Engineer: The target is NAD(P)H-hydrate epimerase from a Candidatus Woesearchaeota archaeon.

Target sequence: MIPYVNRRQIAELDRLMVEHFKVSVEMMMEHAGYRIAEFIRKKFPGKKRVLICVGKGNNGGDGISAARHLRNFGYEPVLFLMSPDLTREGLSHLEIARILKVPELTSVEMLKHEIRKADVIIDCLIGYNLKGAPRKDFVGVIKLINQSSKPIVACDVPSGIDTDKGAVHDTYVKATHIIFLSLPKIGCKDFPAEKFVADIGVPKELYSKIGVKPANYFRKSAIIKI

Starting nanobody: EVQLVESGGGLVQPGGSLRLSCAASGVTSSDNLMGWFRQAPGKGREFVATHLIYGGSTRTNYADSVKGRFTISRDNAGNSVYLQMNSLRAEDTAVYYCLFVPPSSSRSGPSLSYWGQGTQVTVSS

Predicted complex (target, then binder):
């Protein structure tokens, strides 16, 4: 059974992927985006309109990458961008989405409109390395998403959740589904959502370096339910 | 620490040209994004053009409003970015900001973007 990990372990995995195994953040972002889109296709095959809420970090970039793949699967993704300040990798994937004319919006008024139209919302606002409560600008967006009554898929950790301690603050995305990237995070173990883990190409050799038993966890499926 | 020095702004008549320059110091990786954003009075910061170096390849991207009129380029060392602005229009009037974005060292953490202080471009008769 694939083990839950803490913040230190997953941060070390990410560092080793880049520094030791030479798998760049951009390579992992492409893989993560495909897995997120594949999950949507499997879980919501009759749905069409997908609103992706994109934060500033590489969690947001994963969502941007997913939009391209969702479009290829016949969905109608729309990007809500919290900020023009994205990571380099996020900007690279945004360039591709712009070439393909994926709609994007930056105003809260347009966000409210798109929430009403969306069949599924993907939360890519804040990743696993959140320390403390979400910043004020994220709080407003999180509340709007939570009020929607729509399926909400958290990209990795639900935004606002502490990777180690769970729901220790008042504001977090009340996700209906979580798709963890690479390994599940211990702070989400008791979170009341359907939980899944997606392969993003972590070499088996990495696991022992972070205190995880080496295994082919994704041998039968690239996305596993836990 | 990355520092950005912008130059080349000024006053120009409609139909004229300007060339903006931005020199980056403290750059430690060749794989990066540089570019230009602009802010007109009373408006938010608007994307103009980017130049991405990734894996030895380059990619440029332009806002629709400037395609065919503006050209982004870099010097041979990659530490300076230029914006050649031709066929200037009144709506191009703005403060132009240089942007530098280094590659991420991990999937975690916030964006690290470096912005210049801006250079004024005014297109007026």

Analyst: All structures and binding effects here are computed predictions, with no experimental measurement behind them.

Engineer: The first candidate combines Y54→Q in CDR2 with R107→F in CDR3. Y54 rests against target E26 and R88, while R107 salt-bridges to target D14 and touches V25 and M28. What happens?

Analyst: Predicted affinity is far lower, and no reliable pose emerges. Phenylalanine cannot pair with D14's negative charge, a plausible cause, though Y54→Q may contribute.

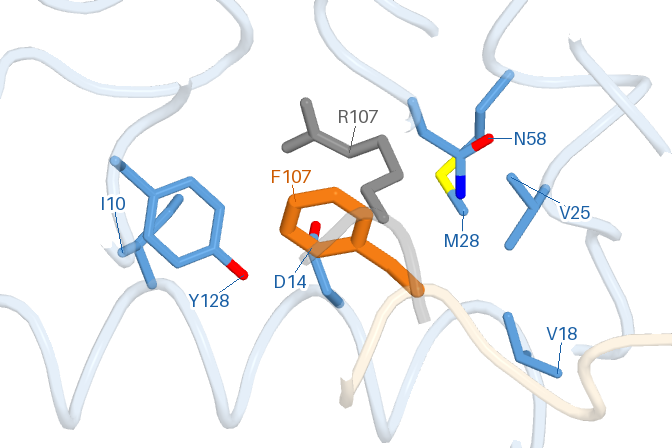
R107→F is overlaid on the earlier pose, with the old side chain gray, the new one orange, and target residues including D14, V25 and M28 blue. The close-ups each come from a single predicted structure, whose polar contacts are dashed; some don't hold up in repeat predictions, and the text doesn't count them.

Engineer: What about R107→F with S104→R? In CDR3, S104 hydrogen-bonds to target N58 and E89 and lies against V25.

Analyst: The calculation strongly disfavors this pair and cannot place the binder with confidence. An arginine at 104 apparently cannot substitute for the one at 107, and it may disrupt the serine's bonds too.

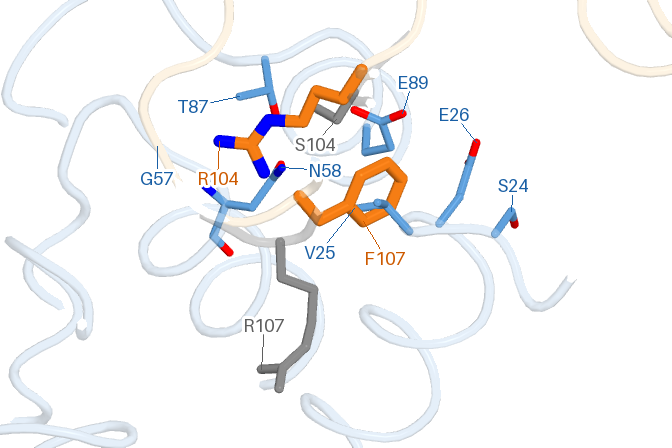
R107→F and S104→R are overlaid on the earlier pose near target V25, N58 and E89.

Engineer: Further along CDR3 are P110→E and S111→A. P110 has no stable target contact, while S111 hydrogen-bonds to target L86's backbone and touches T87.

Analyst: Predicted affinity is higher, so this becomes the baseline. A111 forms a backbone hydrogen bond with target K56 and nestles against D85 and L86, while E110 only grazes target K56, G57 and T87. Binder R107 and G109 gain backbone bonds to target D14 and N58, respectively. Removing the rigid proline may let the loop settle, but either mutation could be responsible.

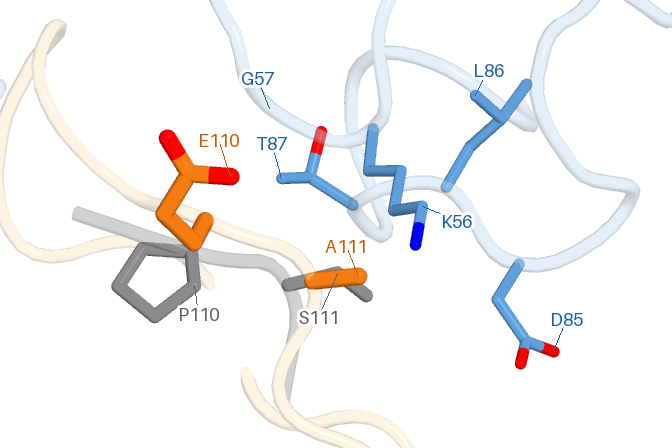
P110→E and S111→A appear with target K56, G57, D85, L86 and T87.

Engineer: How do Y54→N and S108→Y fare? Y54 now leans on target E26, and CDR3's S108 on target Y128 and N129.

Analyst: They are predicted to weaken binding. N54 hydrogen-bonds to E26 and binder A111 picks up target T87, but Y108 keeps only the Y128 contact. The ring may be too bulky for this stretch of loop, though its effect is not isolated.

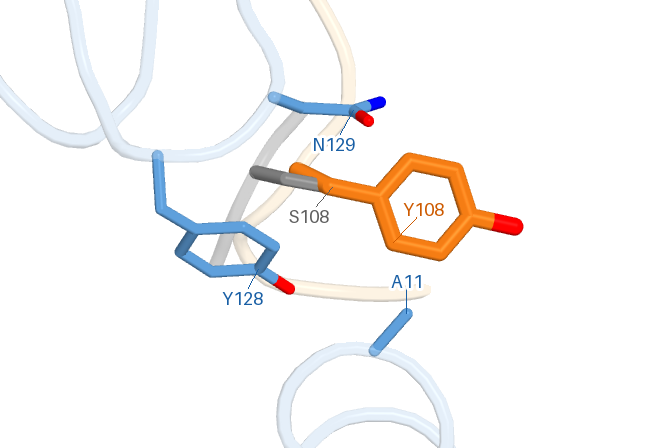
S108→Y is shown beside target A11, Y128 and N129.

Engineer: Consider R107→L with G109→S. Besides its bonds to D14, R107 now hydrogen-bonds to target S182, touches M28 and I200, and sits near the similarly charged K185. G109 has its backbone bond to target N58.

Analyst: Predicted affinity is much lower, with no trustworthy pose. Leucine offers hydrophobic surface but neither arginine's charge nor its side-chain hydrogen bonds, which probably matters. The serine's share is unknown.

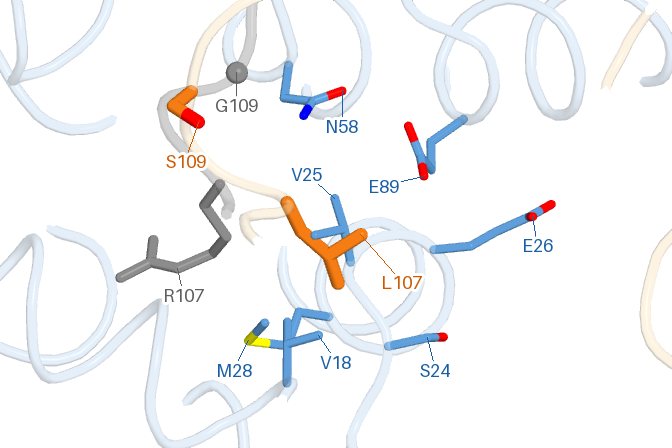
R107→L and G109→S are superimposed on the earlier pose near target V25, M28 and N58.

Engineer: And P102→A with S105→G, both in CDR3? P102 just brushes target R88, and S105 skims target D14, R15, V18 and V25.

Analyst: The calculation disfavors them. Both new residues remain marginal contacts. Binder V101 gains target L91, but binder S104 trades target V25 for T87, and R107 loses its backbone bond to D14. Added flexibility may unsettle these neighbors.

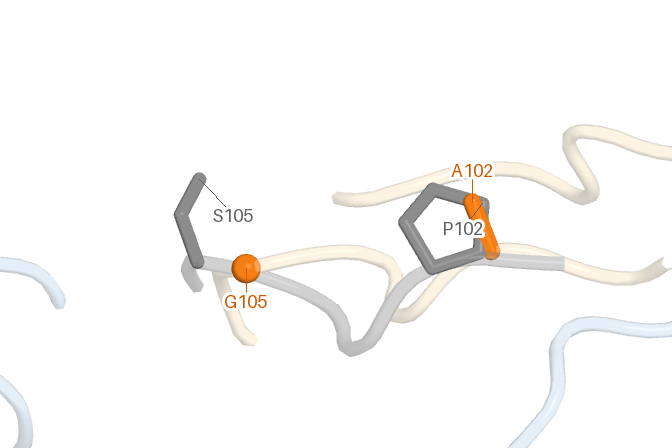
The binder mutations P102→A and S105→G are shown in close-up.

Engineer: Another candidate pairs L33→F in CDR1 with R59→Q in CDR2. L33 touches target L91, while R59 salt-bridges to target E26 and E95 and hydrogen-bonds to S92.

Analyst: Predicted affinity is essentially unchanged, so the baseline stays. F33 still meets L91, as binder V101 now does, but Q59 hardly reaches E95, and R107 loses its backbone bond to D14. The contacts do not explain why losing the salt bridges costs so little.

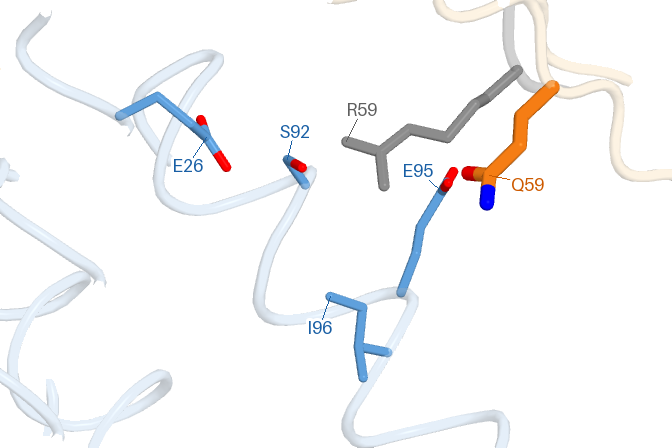
R59→Q is shown with target E26, S92, E95 and I96.

Engineer: What if R107→W replaces the arginine that pairs with target D14, alongside I53→Q? In CDR2, I53 only grazes target R88.

Analyst: That is predicted to weaken binding greatly, leaving no dependable pose. Every replacement of R107 shares this result, suggesting that hydrophobic bulk cannot stand in for its polar contacts, although each comes with another mutation.

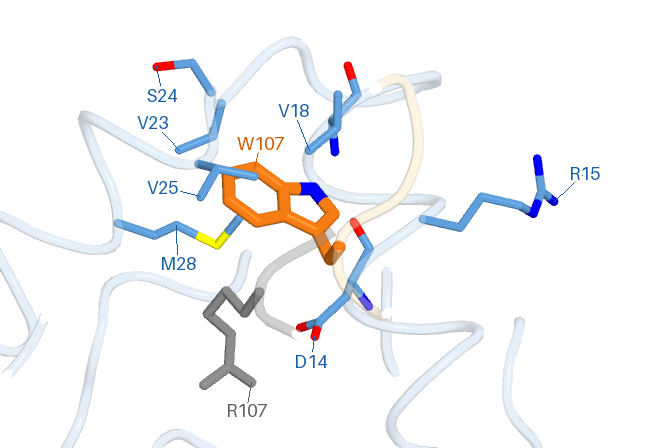
R107→W is laid onto the earlier pose among target D14, V18, V25 and M28.

Engineer: How about S108→G and G109→A? S108 lies against target Y128 and N129, and G109 bonds to target N58's backbone.

Analyst: The calculation favors this pair, and both join the baseline. G108 only lightly touches target D14, Y128 and N129, A109 keeps the N58 bond, and R107 gains a hydrogen bond to target L181's backbone. Shifting the flexible glycine next to the arginine may help seat it.

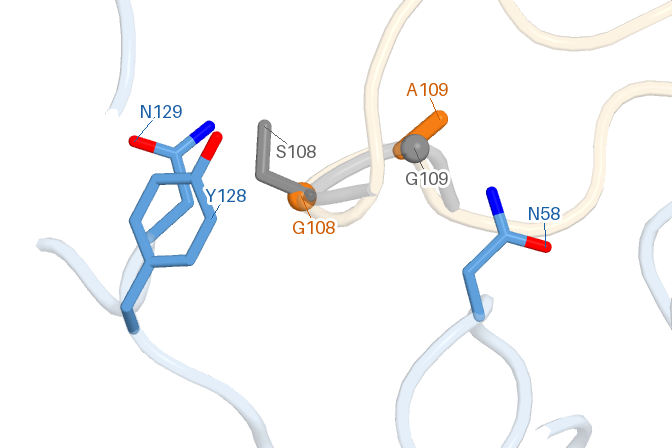
S108→G and G109→A appear beside target N58, Y128 and N129.

Engineer: Take N32→S in CDR1 with I53→L and Y54→T. N32 and I53 have only faint contact with target R88, and Y54 rests on target E26.

Analyst: Together they are predicted to strengthen binding, and all three carry forward. S32 still brushes R88, L53 has no lasting contact, and T54 skims E26 and R88. Binder R59 regains an E26 salt bridge missing from the preceding baseline. A smaller residue at 54 may make room for it, but no single mutation can be credited.

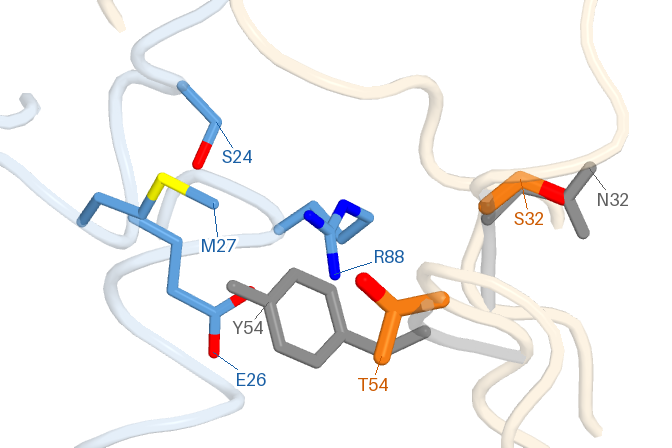
Y54→T and N32→S are shown with target S24, E26, M27 and R88.

Engineer: What do S104→D and S106→P do? S104 hydrogen-bonds to target N58 and E89. In the same loop, S106 touches target D14 and bonds to N58 through its backbone.

Analyst: Predicted affinity is far lower, and the binder's placement is uncertain. Aspartate probably repels E89, while proline may distort the backbone that meets N58.

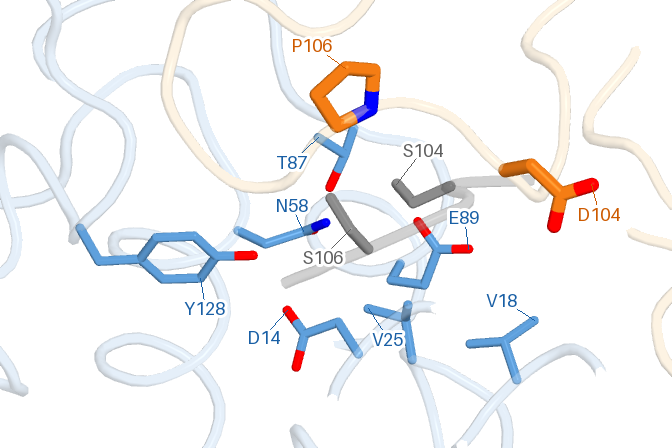
S104→D and S106→P are overlaid on the earlier pose near target D14, N58 and E89.

Engineer: Suppose CDR3 takes V101→Q, S106→I and E110→Y. V101 contacts target R88 and L91, S106 meets target D14 and N58, and E110 now hydrogen-bonds to target G57's backbone.

Analyst: This candidate is disfavored by the calculation. Q101 bonds to the target backbone at L86 and R88, and Y110 at N129 and L130. I106 keeps the serine's contacts and adds target R15, while binder G108 bonds to target Y128 and N129. However, binder A111 loses target K56 and D85 while gaining T87. The new bonds may come at the cost of the loop's earlier fit.

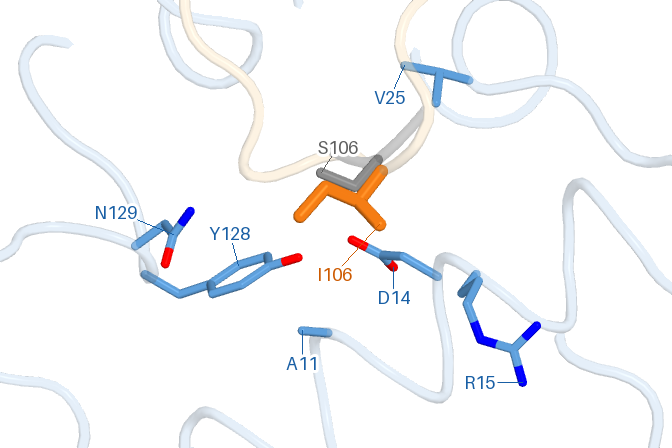
S106→I is shown near target D14, R15, V25 and Y128.

Engineer: And S106→Y with A109→L? Both old residues bond to target N58 through their backbones, and S106 also touches target D14.

Analyst: The pair is predicted to weaken binding sharply, and no convincing pose results. Larger side chains likely crowd the loop away from N58.

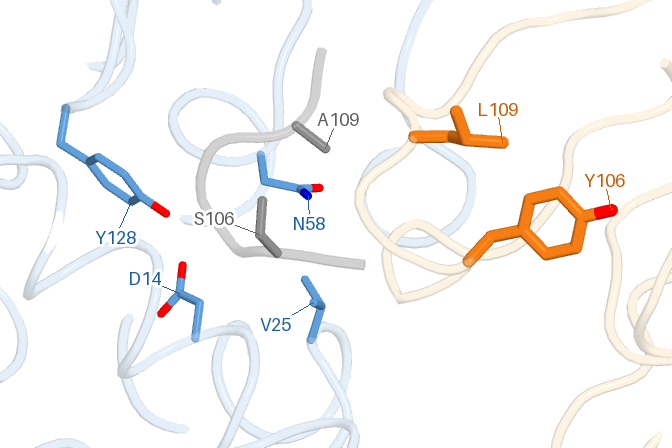
S106→Y and A109→L are superimposed on the earlier pose beside target D14, V25, N58 and Y128.

Engineer: What about D31→F in CDR1 with G108→I and A111→L? D31 grazes target R88, and G108 skims target D14, Y128 and N129. A111 bonds to target K56's backbone and rests against D85 and L86.

Analyst: The calculation heavily disfavors them, and the new contacts cannot be assigned reliably. Bulk at 108 or 111 may block the loop's close approach, though D31→F could also contribute.

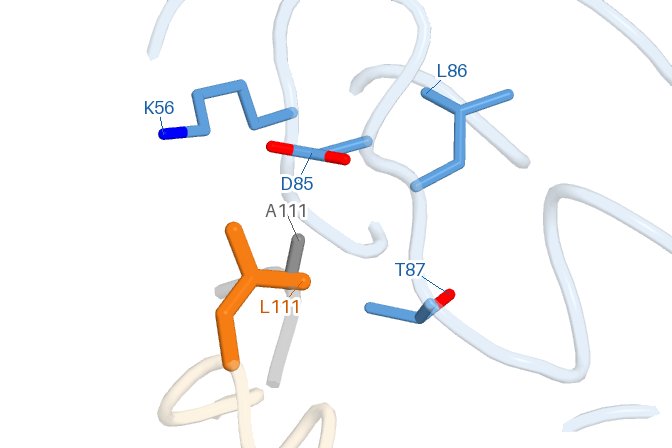
A111→L appears with target K56, D85, L86 and T87.

Engineer: Which design comes out best overall?

Analyst: The one carrying N32→S, I53→L, Y54→T, S108→G, G109→A, P110→E and S111→A. Its predicted affinity is far higher than the starting nanobody's, with moderate confidence in the modelled interface.

Final sequence: EVQLVESGGGLVQPGGSLRLSCAASGVTSSDSLMGWFRQAPGKGREFVATHLLTGGSTRTNYADSVKGRFTISRDNAGNSVYLQMNSLRAEDTAVYYCLFVPPSSSRGAEALSYWGQGTQVTVSS

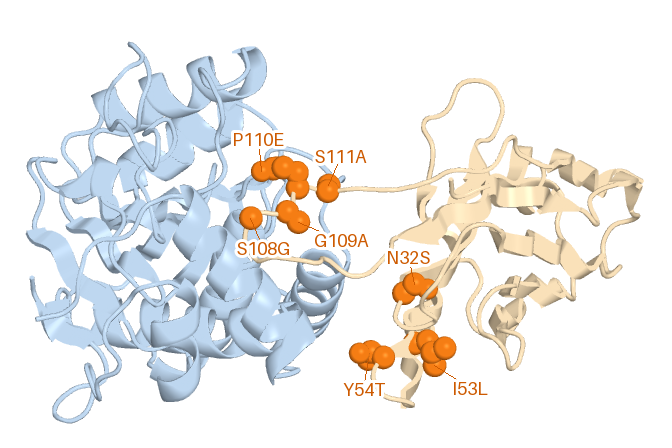
The final complex shows the target in pale blue and the binder in pale orange, with mutated side chains as orange spheres.

Engineer: What does this target want from a binder?

Analyst: The predictions favor a close-fitting CDR3, with arginine at 107 reaching target D14, L181 and S182, and a small, neutral hydrogen-bonding residue at 104 for target N58 and E89. They also favor compact residues around the arginine: serine at 106, glycine at 108, and alanine at 109 and 111, which seem to let the backbone bond to target N58 and K56.

Around that core, the binder's hydrophobic L33, L52 and V101 cover target R88, L91 and S92, and framework N61 touches target E95. Binder R59 pairs with target E26 and E95 but appears replaceable. Judging from combined mutations, the changes to avoid are hydrophobic replacements at 107, charge at 104, proline at 106, bulk at 106, 108, 109 or 111, and loosening 102 and 105 together.